Client: The target is an ArsR family DNA-binding transcriptional regulator from the Rhizobium/Agrobacterium group.

Target sequence: MYSDETTEDDRLIYHADLLSQLSNPKRLEVCIYLSDHEEDVNSLAKKLGISQSALSQHLTRLYHSGIVKVRRQAQFRYYTCDHPGVLRILKTLSEVFDPDMDKSESKVTDSALHDKS

Starting minibinder: SLEAEVRAKEKELLGQAKNKKEKEFIRKLFKVFLDYIQAGGADADALYASVAKVLEAYDRVDDPELEQRAVAFLRRAYYKLLAAKYRQ

Here is the predicted structure of the unmutated complex.
């Protein structure tokens, strides 16, 4: 859904903020994982190797920015990232701006935390 | 002023709230943002730490659209504060 105010300057500020939220490496990793999974804070913190408090702050930024969605069940919040624009950005990063991930099998980073390699 | 706009929206959303839980959620969420605005937007990390606690405390908000309306408005208020700081 587009914003309530759609001037050109307002669009620049919104787009810059969106990119700033994605520019943090851990928040980017969160978006990548949530593009393919639904997770609660405790489970995701374990998978990403960070504290629950730190992850909760990242998720709150992403939720407030509209990048991730939340589904509530009892006292748990489950997060997903299905934002079409963000998904296109992630795909572009992996296909255009990340030739090591696109063509190389030399992976010694966080990808080992998400799947077998 | 931005503070006046935020207080006016809080009142509107309190009128839409169906129960005490929803009203308490709106009041606490808006207080966190008002504090941030009154501090000149100096510490976004502190803002989001406080917002995360409010969301965790009220995970059973029965009207997800009320929460979404509050969050969408506060996102717009946040951007207005960013724009004001950018032009200084």
């Amino acid at each position: 859904m587009y914003s309530d105010e759609t001037t050109e300057d307002d669009r620049l500020i919104y787009h810059a903020d969106l990119l700033s939220q994605l520019s943090n490496p851990k928040r980017l990793e969160v978006c990548i994982y949530l593009s393919d999974h639904e997770e609660d804070v405790n489970s995701l913190a374990k998978k990403l190797g960070i504290s629950q408090s730190a992850l909760s702050q990242h998720l709150t930024r992403l939720y407030h920015s509209g990048i991730v969605k939340v589904r509530r069940q009892a006292q748990f919040r489950y997060y997903t990232c299905d934002h079409p624009g963000v998904l296109r950005i992630l795909k572009t990063l992996s296909e255009v701006f990340d030739p090591d991930m696109d063509k190389s099998e030399s992976k010694v980073t966080d990808s080992a935390l998400h799947d077998k390699s | 002023s931005l503070e006046a706009e935020v207080r006016a929206k809080e009142k509107e959303l309190l009128g839409q709230a169906k129960n005490k839980k929803e009203k308490e959620f709106i009041r606490k969420l808006f207080k966190v943002f008002l504090d941030y605005i009154q501090a000149g937007g100096a510490d976004a990390d502190a803002l989001y730490a406080s917002v995360a606690k409010v969301l965790e405390a009220y995970d059973r908000v029965d009207d997800p659209e009320l929460e979404q309306r509050a969050v969408a408005f506060l996102r717009r208020a946040y951007y207005k504060l960013l724009a004001a700081k950018y032009r200084q």

Consultant: All structures here are computed models, and the binding outcomes are predicted from them rather than measured.

Client: What does A49K+L82K do to the starting binder?

Consultant: It is predicted to be tolerated, with no gain, so the start remains the baseline. Binder Lys49 rests against target Gln57, as alanine does. Lys82 keeps leucine's contact with target Ile13 and turns the packing against Asp17 into a salt bridge.

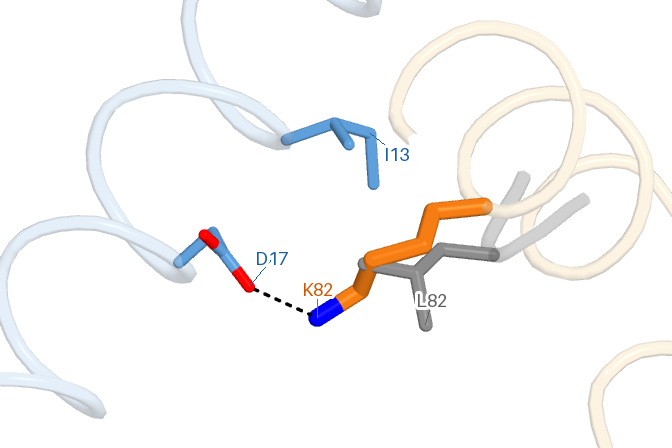
L82K, with the old side chain in gray, the new one in orange, and target Ile13 and Asp17 in blue. Throughout, dashed lines are the polar contacts of just the one model drawn; a bond that most other predictions lack is treated as absent in the text.

Client: How does A52H+E67F fare?

Consultant: It is predicted to bind worse and is dropped. In the baseline, binder Ala52 sits against target Ser56 and Thr60, while Glu67 hydrogen-bonds to target Tyr63 and pairs with Arg72 and Arg77. The variant cannot be placed reliably, so crowding by histidine and loss of the negative charge are only possible causes.

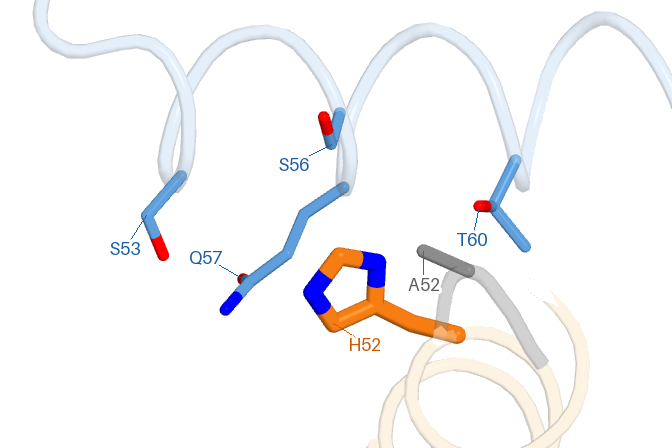
A52H beside target Ser53, Ser56, Gln57 and Thr60.

Client: And L47Y, in helix 3?

Consultant: The modelled interface improves greatly, making this the new baseline. Binder Leu47 has no steady partner, whereas Tyr47 packs against target His64 and hydrogen-bonds to it. A ring with a polar tip seems to suit that histidine, even though the binder's neighboring Tyr48 gives up its own hydrogen bond there.

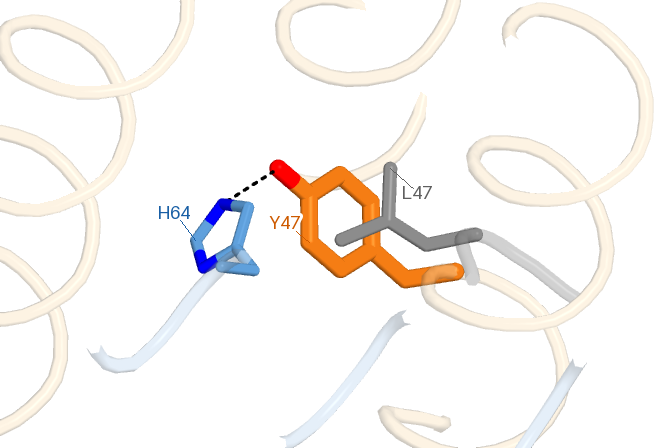
L47Y next to target His64.

Client: What happens with V61A+V71P?

Consultant: This is a far poorer predicted binder, with no dependable pose, and the baseline stays. Binder Val61, in a loop, makes a backbone hydrogen bond to target Arg72, and Val71 lies against target Tyr63. Proline may disrupt helix 4, but the trial does not separate the mutations.

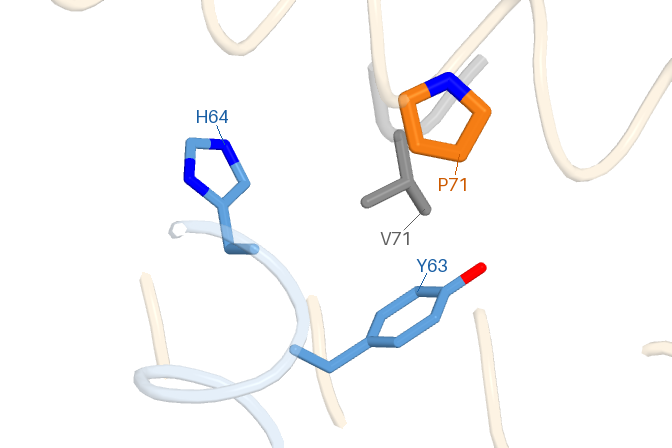
V71P with target Tyr63 and His64.

Client: What about Y48I+Y79N?

Consultant: Predicted binding is about the same, so neither is adopted. Binder Ile48 keeps tyrosine's packing against target Arg61 and His64 and adds Thr60. In helix 4, Tyr79 contacts target Tyr14 and hydrogen-bonds to Asp17, while Asn79 only grazes them. Either both rings are dispensable or the mutations offset each other.

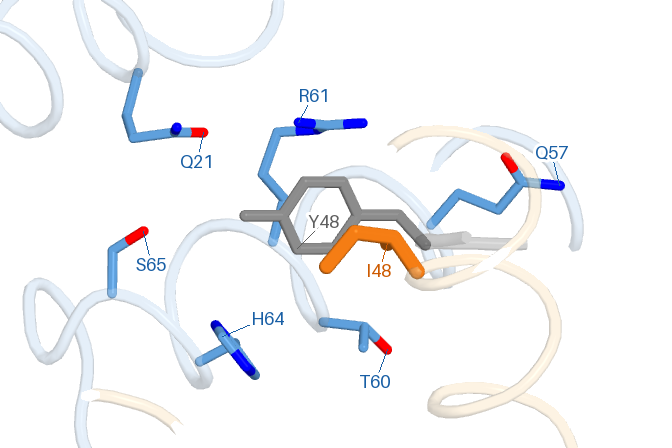
Y48I among target residues including Thr60, Arg61 and His64.

Client: How does A49Y+Y79E compare?

Consultant: It underperforms badly in silico and is set aside. Binder Ala49 only brushes target Gln57, and tyrosine adds considerable bulk there. Glu79 would put a negative charge near target Asp17, the partner of Tyr79. Repulsion could explain the contrast with neutral asparagine, though the variant's placement is uncertain.

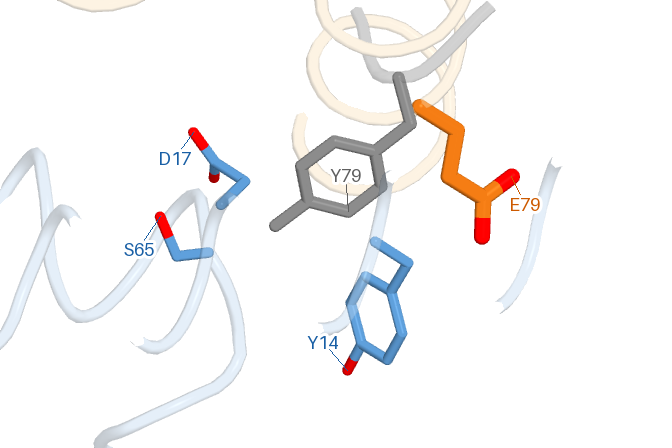
Y79E laid onto the earlier design's pose, with target Tyr14, Asp17 and Ser65.

Client: What comes of Y47F+E67V?

Consultant: The pair is predicted to be very damaging and is not kept. Binder Phe47 lacks the hydroxyl that bonds to target His64, and Val67 cannot reproduce glutamate's polar links to target Tyr63, Arg72 and Arg77. No reliable complex emerges, and either loss could be responsible.

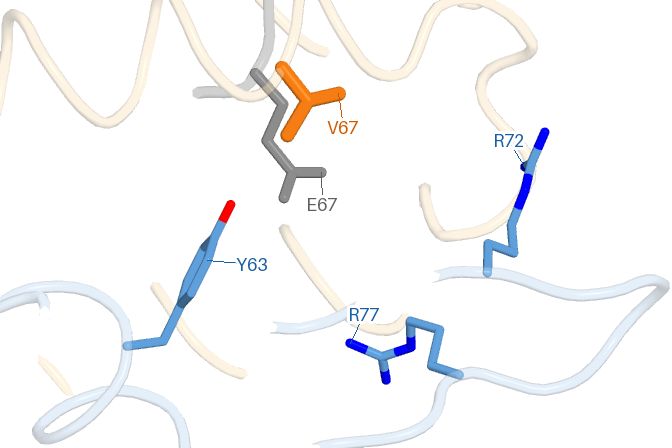
E67V near target Tyr63, Arg72 and Arg77.

Client: And R75Y by itself?

Consultant: It is predicted to bind much worse, so arginine stays. From helix 4, binder Arg75 hydrogen-bonds to the backbone of target Tyr63 and His64. Tyr75 packs against target Tyr14, His64 and Ser65 but makes neither bond. Packing apparently cannot replace arginine's ability to donate hydrogen bonds to backbone carbonyls.

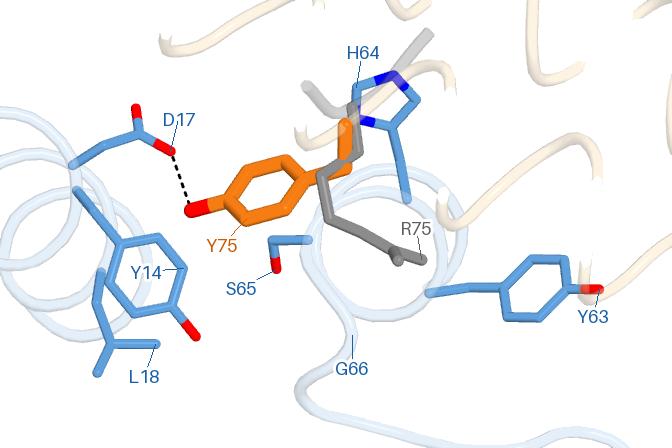
R75Y amid target residues including Tyr14, Tyr63, His64 and Ser65.

Client: What does Y47I+Y79W give?

Consultant: A much poorer predicted binder, which leaves the baseline unchanged. Binder Ile47 cannot supply tyrosine's hydrogen bond to target His64, and Trp79 may fit awkwardly where tyrosine meets target Tyr14 and Asp17. Without a trustworthy pose, both explanations are tentative.

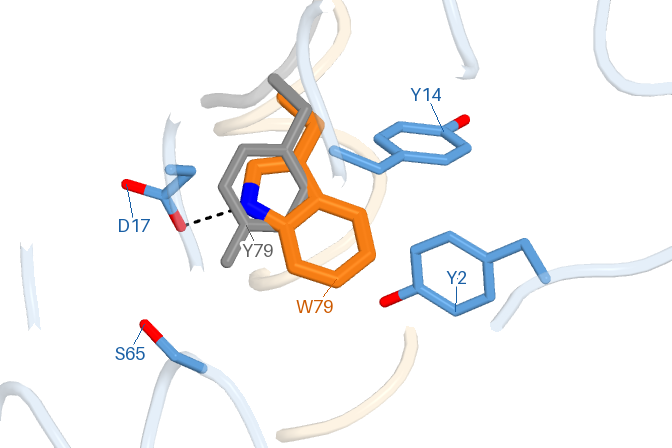
Y79W with target Tyr2, Tyr14, Asp17 and Ser65.

Client: How about A44E+A83K?

Consultant: This outperforms the baseline in silico and replaces it. Both binder alanines scarcely reach the target. In helix 4, Lys83 forms a salt bridge with target Asp10, while Glu44, in helix 3, packs against target Arg61, although it also approaches the like charge of Asp17. Binder Tyr48 regains its hydrogen bond to target His64, and Pro64 now meets target Arg72. Longer side chains facing opposite charges probably help, but neither mutation can be credited alone.

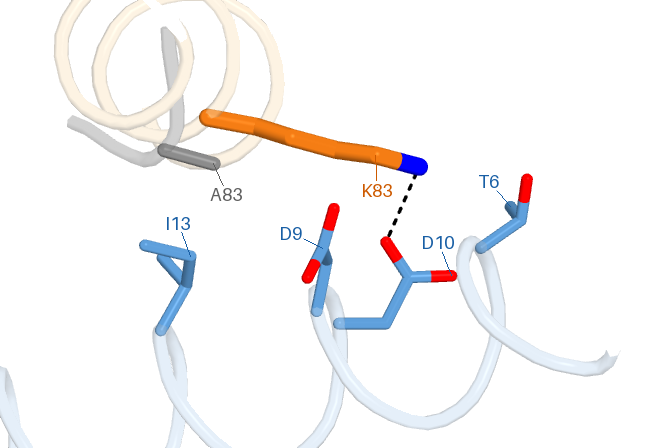
A83K beside target Thr6, Asp9, Asp10 and Ile13.

Client: What is the result of P64L+L82M?

Consultant: The pair is predicted to be advantageous, and both mutations join the baseline. Early in helix 4, binder Leu64 trades proline's contact with target Arg72 for packing on Val70 and Arg71, and binder Gln68 gains a hydrogen bond to the Val70 backbone. Met82 touches target Ile13 and Asp17, as leucine does. A closer fit to the target strand may explain the gain, despite losses that include binder Glu67's salt bridge to Arg72, but methionine could also contribute.

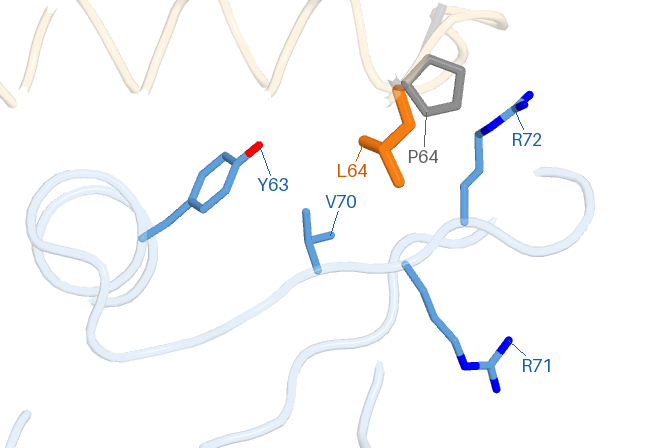
P64L with target Tyr63, Val70, Arg71 and Arg72.

Client: Where does L64Y+Y79E land?

Consultant: The modelled interface deteriorates sharply, so it is discarded. Binder Tyr64 still packs on target Val70 and bonds to its backbone, while binder Gln68 loses that bond. Glu79 gives up tyrosine's hydrogen bond to target Asp17 and hardly reaches Ile13 and Tyr14. This again suggests that an acid is unwelcome near Asp17, although neither trial isolates Y79E.

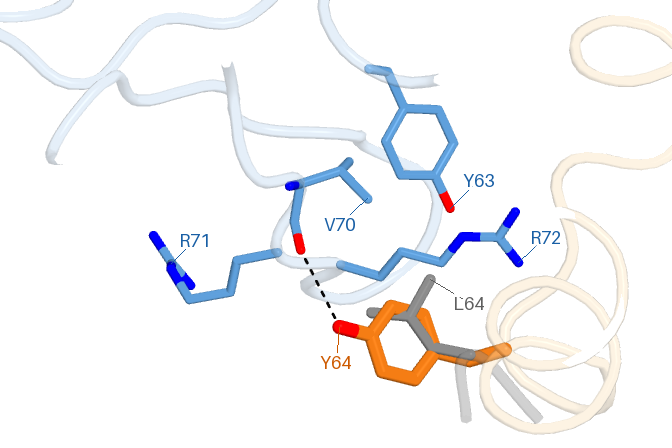
L64Y alongside target Tyr63, Val70, Arg71 and Arg72.

Client: And L64K+Q68M?

Consultant: That variant is predicted to bind far worse, and the baseline holds. Binder Lys64 loses leucine's packing on target Val70 and Arg71 and merely skims Arg72. Met68 has no lasting contact in place of glutamine's bond to the Val70 backbone. Together they appear to loosen the hold on the strand.

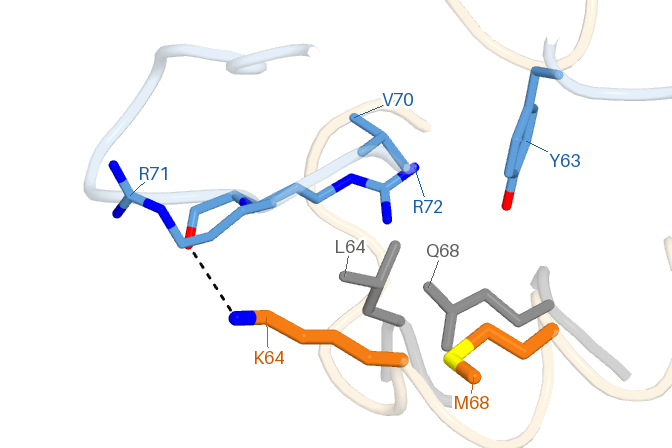
L64K+Q68M near target Tyr63, Val70, Arg71 and Arg72.

Client: What follows from E67Y+K83N?

Consultant: It underperforms heavily in silico and is not carried forward. Binder Tyr67 still lies against target Tyr63, but loses glutamate's hydrogen bond to it and the salt bridge with Arg77. Asn83 stays against target Asp9 and Ile13, without lysine's salt bridge to Asp10. Since packing persists at both positions, the missing charges are a likely cause.

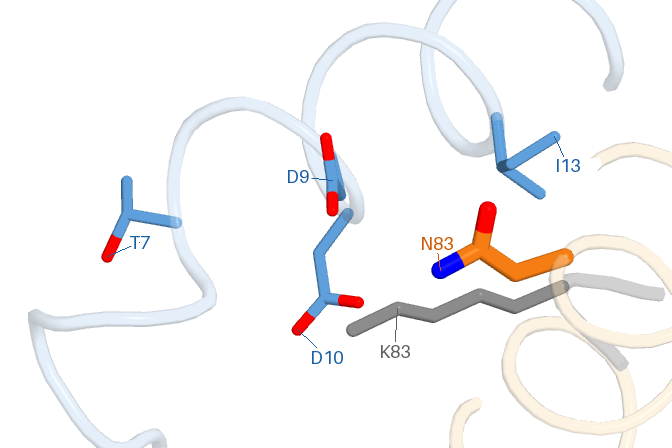
K83N next to target Thr7, Asp9, Asp10 and Ile13.

Client: How does the loop mutation R60L do?

Consultant: It comes out about level in silico, so the baseline keeps arginine. Binder Arg60 only glances off target Arg72 and Gln75, and Leu60 has no consistent contact. This side chain seems to contribute little.

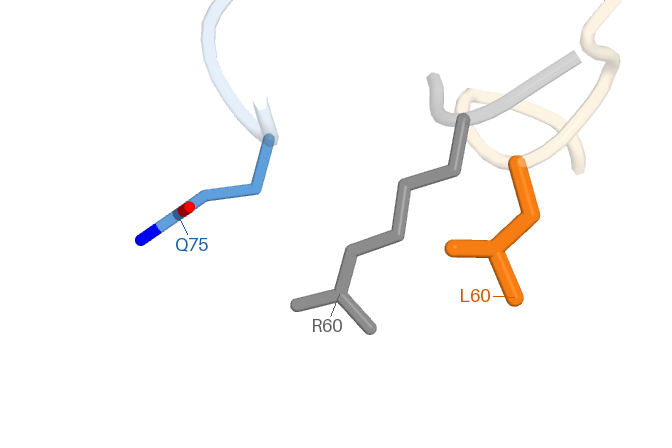
R60L with target Gln75.

Client: What about A49V+V71I?

Consultant: The pair is predicted to be tolerated but brings no advantage and is not adopted. Binder Val49 remains at the fringe of target Gln57, and Ile71 rests on target Tyr63 just as valine does. Both positions appear to have room for a slightly larger nonpolar group.

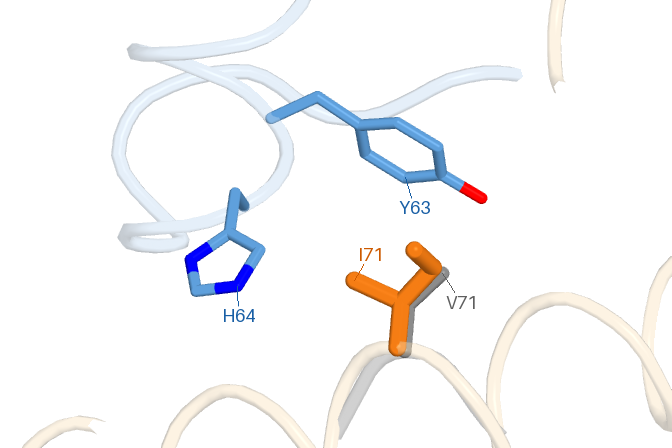
V71I beside target Tyr63 and His64.

Client: Which design is best overall?

Consultant: The one carrying A44E+L47Y+P64L+L82M+A83K, which is predicted to bind far better than the start and has a confidently modelled interface.

Its sequence: SLEAEVRAKEKELLGQAKNKKEKEFIRKLFKVFLDYIQAGGADEDAYYASVAKVLEAYDRVDDLELEQRAVAFLRRAYYKLMKAKYRQ

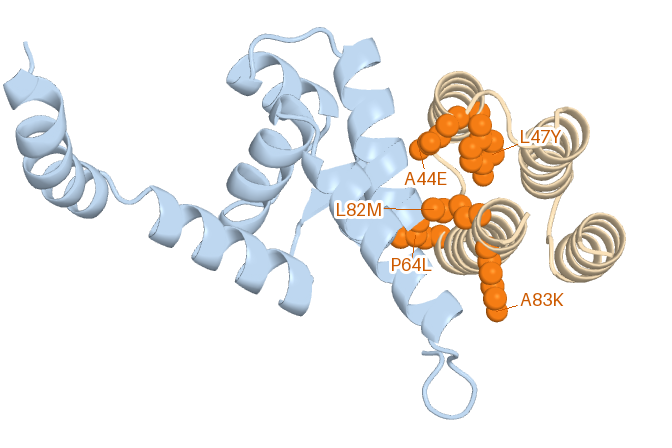
The whole final complex, with the target pale blue, the binder pale orange, and side chains that differ from the start as orange spheres.

Client: So what does this target want from a binder?

Consultant: Around target Tyr63 and His64, the predictions favor packing combined with hydrogen bonds. The clearest evidence, from single mutations, is for tyrosine at binder position 47 and arginine at 75. Binder Leu55 and Val71 add nonpolar packing on target Tyr63.

Paired mutations suggest the rest. The predictions favor opposite charges: binder Glu67 with target Arg77, Lys83 with target Asp10, and Glu44 with target Arg61, a salt bridge in the final model. Along the target strand at Val70, they favor a nonpolar binder Leu64 and a hydrogen-bonding Gln68. Binder Tyr79 and Met82 cover target Ile13 and Asp17, though both positions accept some alternatives, as do 48 and 60.

The predictions argue against replacing binder Arg75 with tyrosine and, less directly, against losing the hydroxyl at 47, removing the charges at 67 and 83, or placing histidine at 52, lysine at 64, proline at 71 or an acid at 79.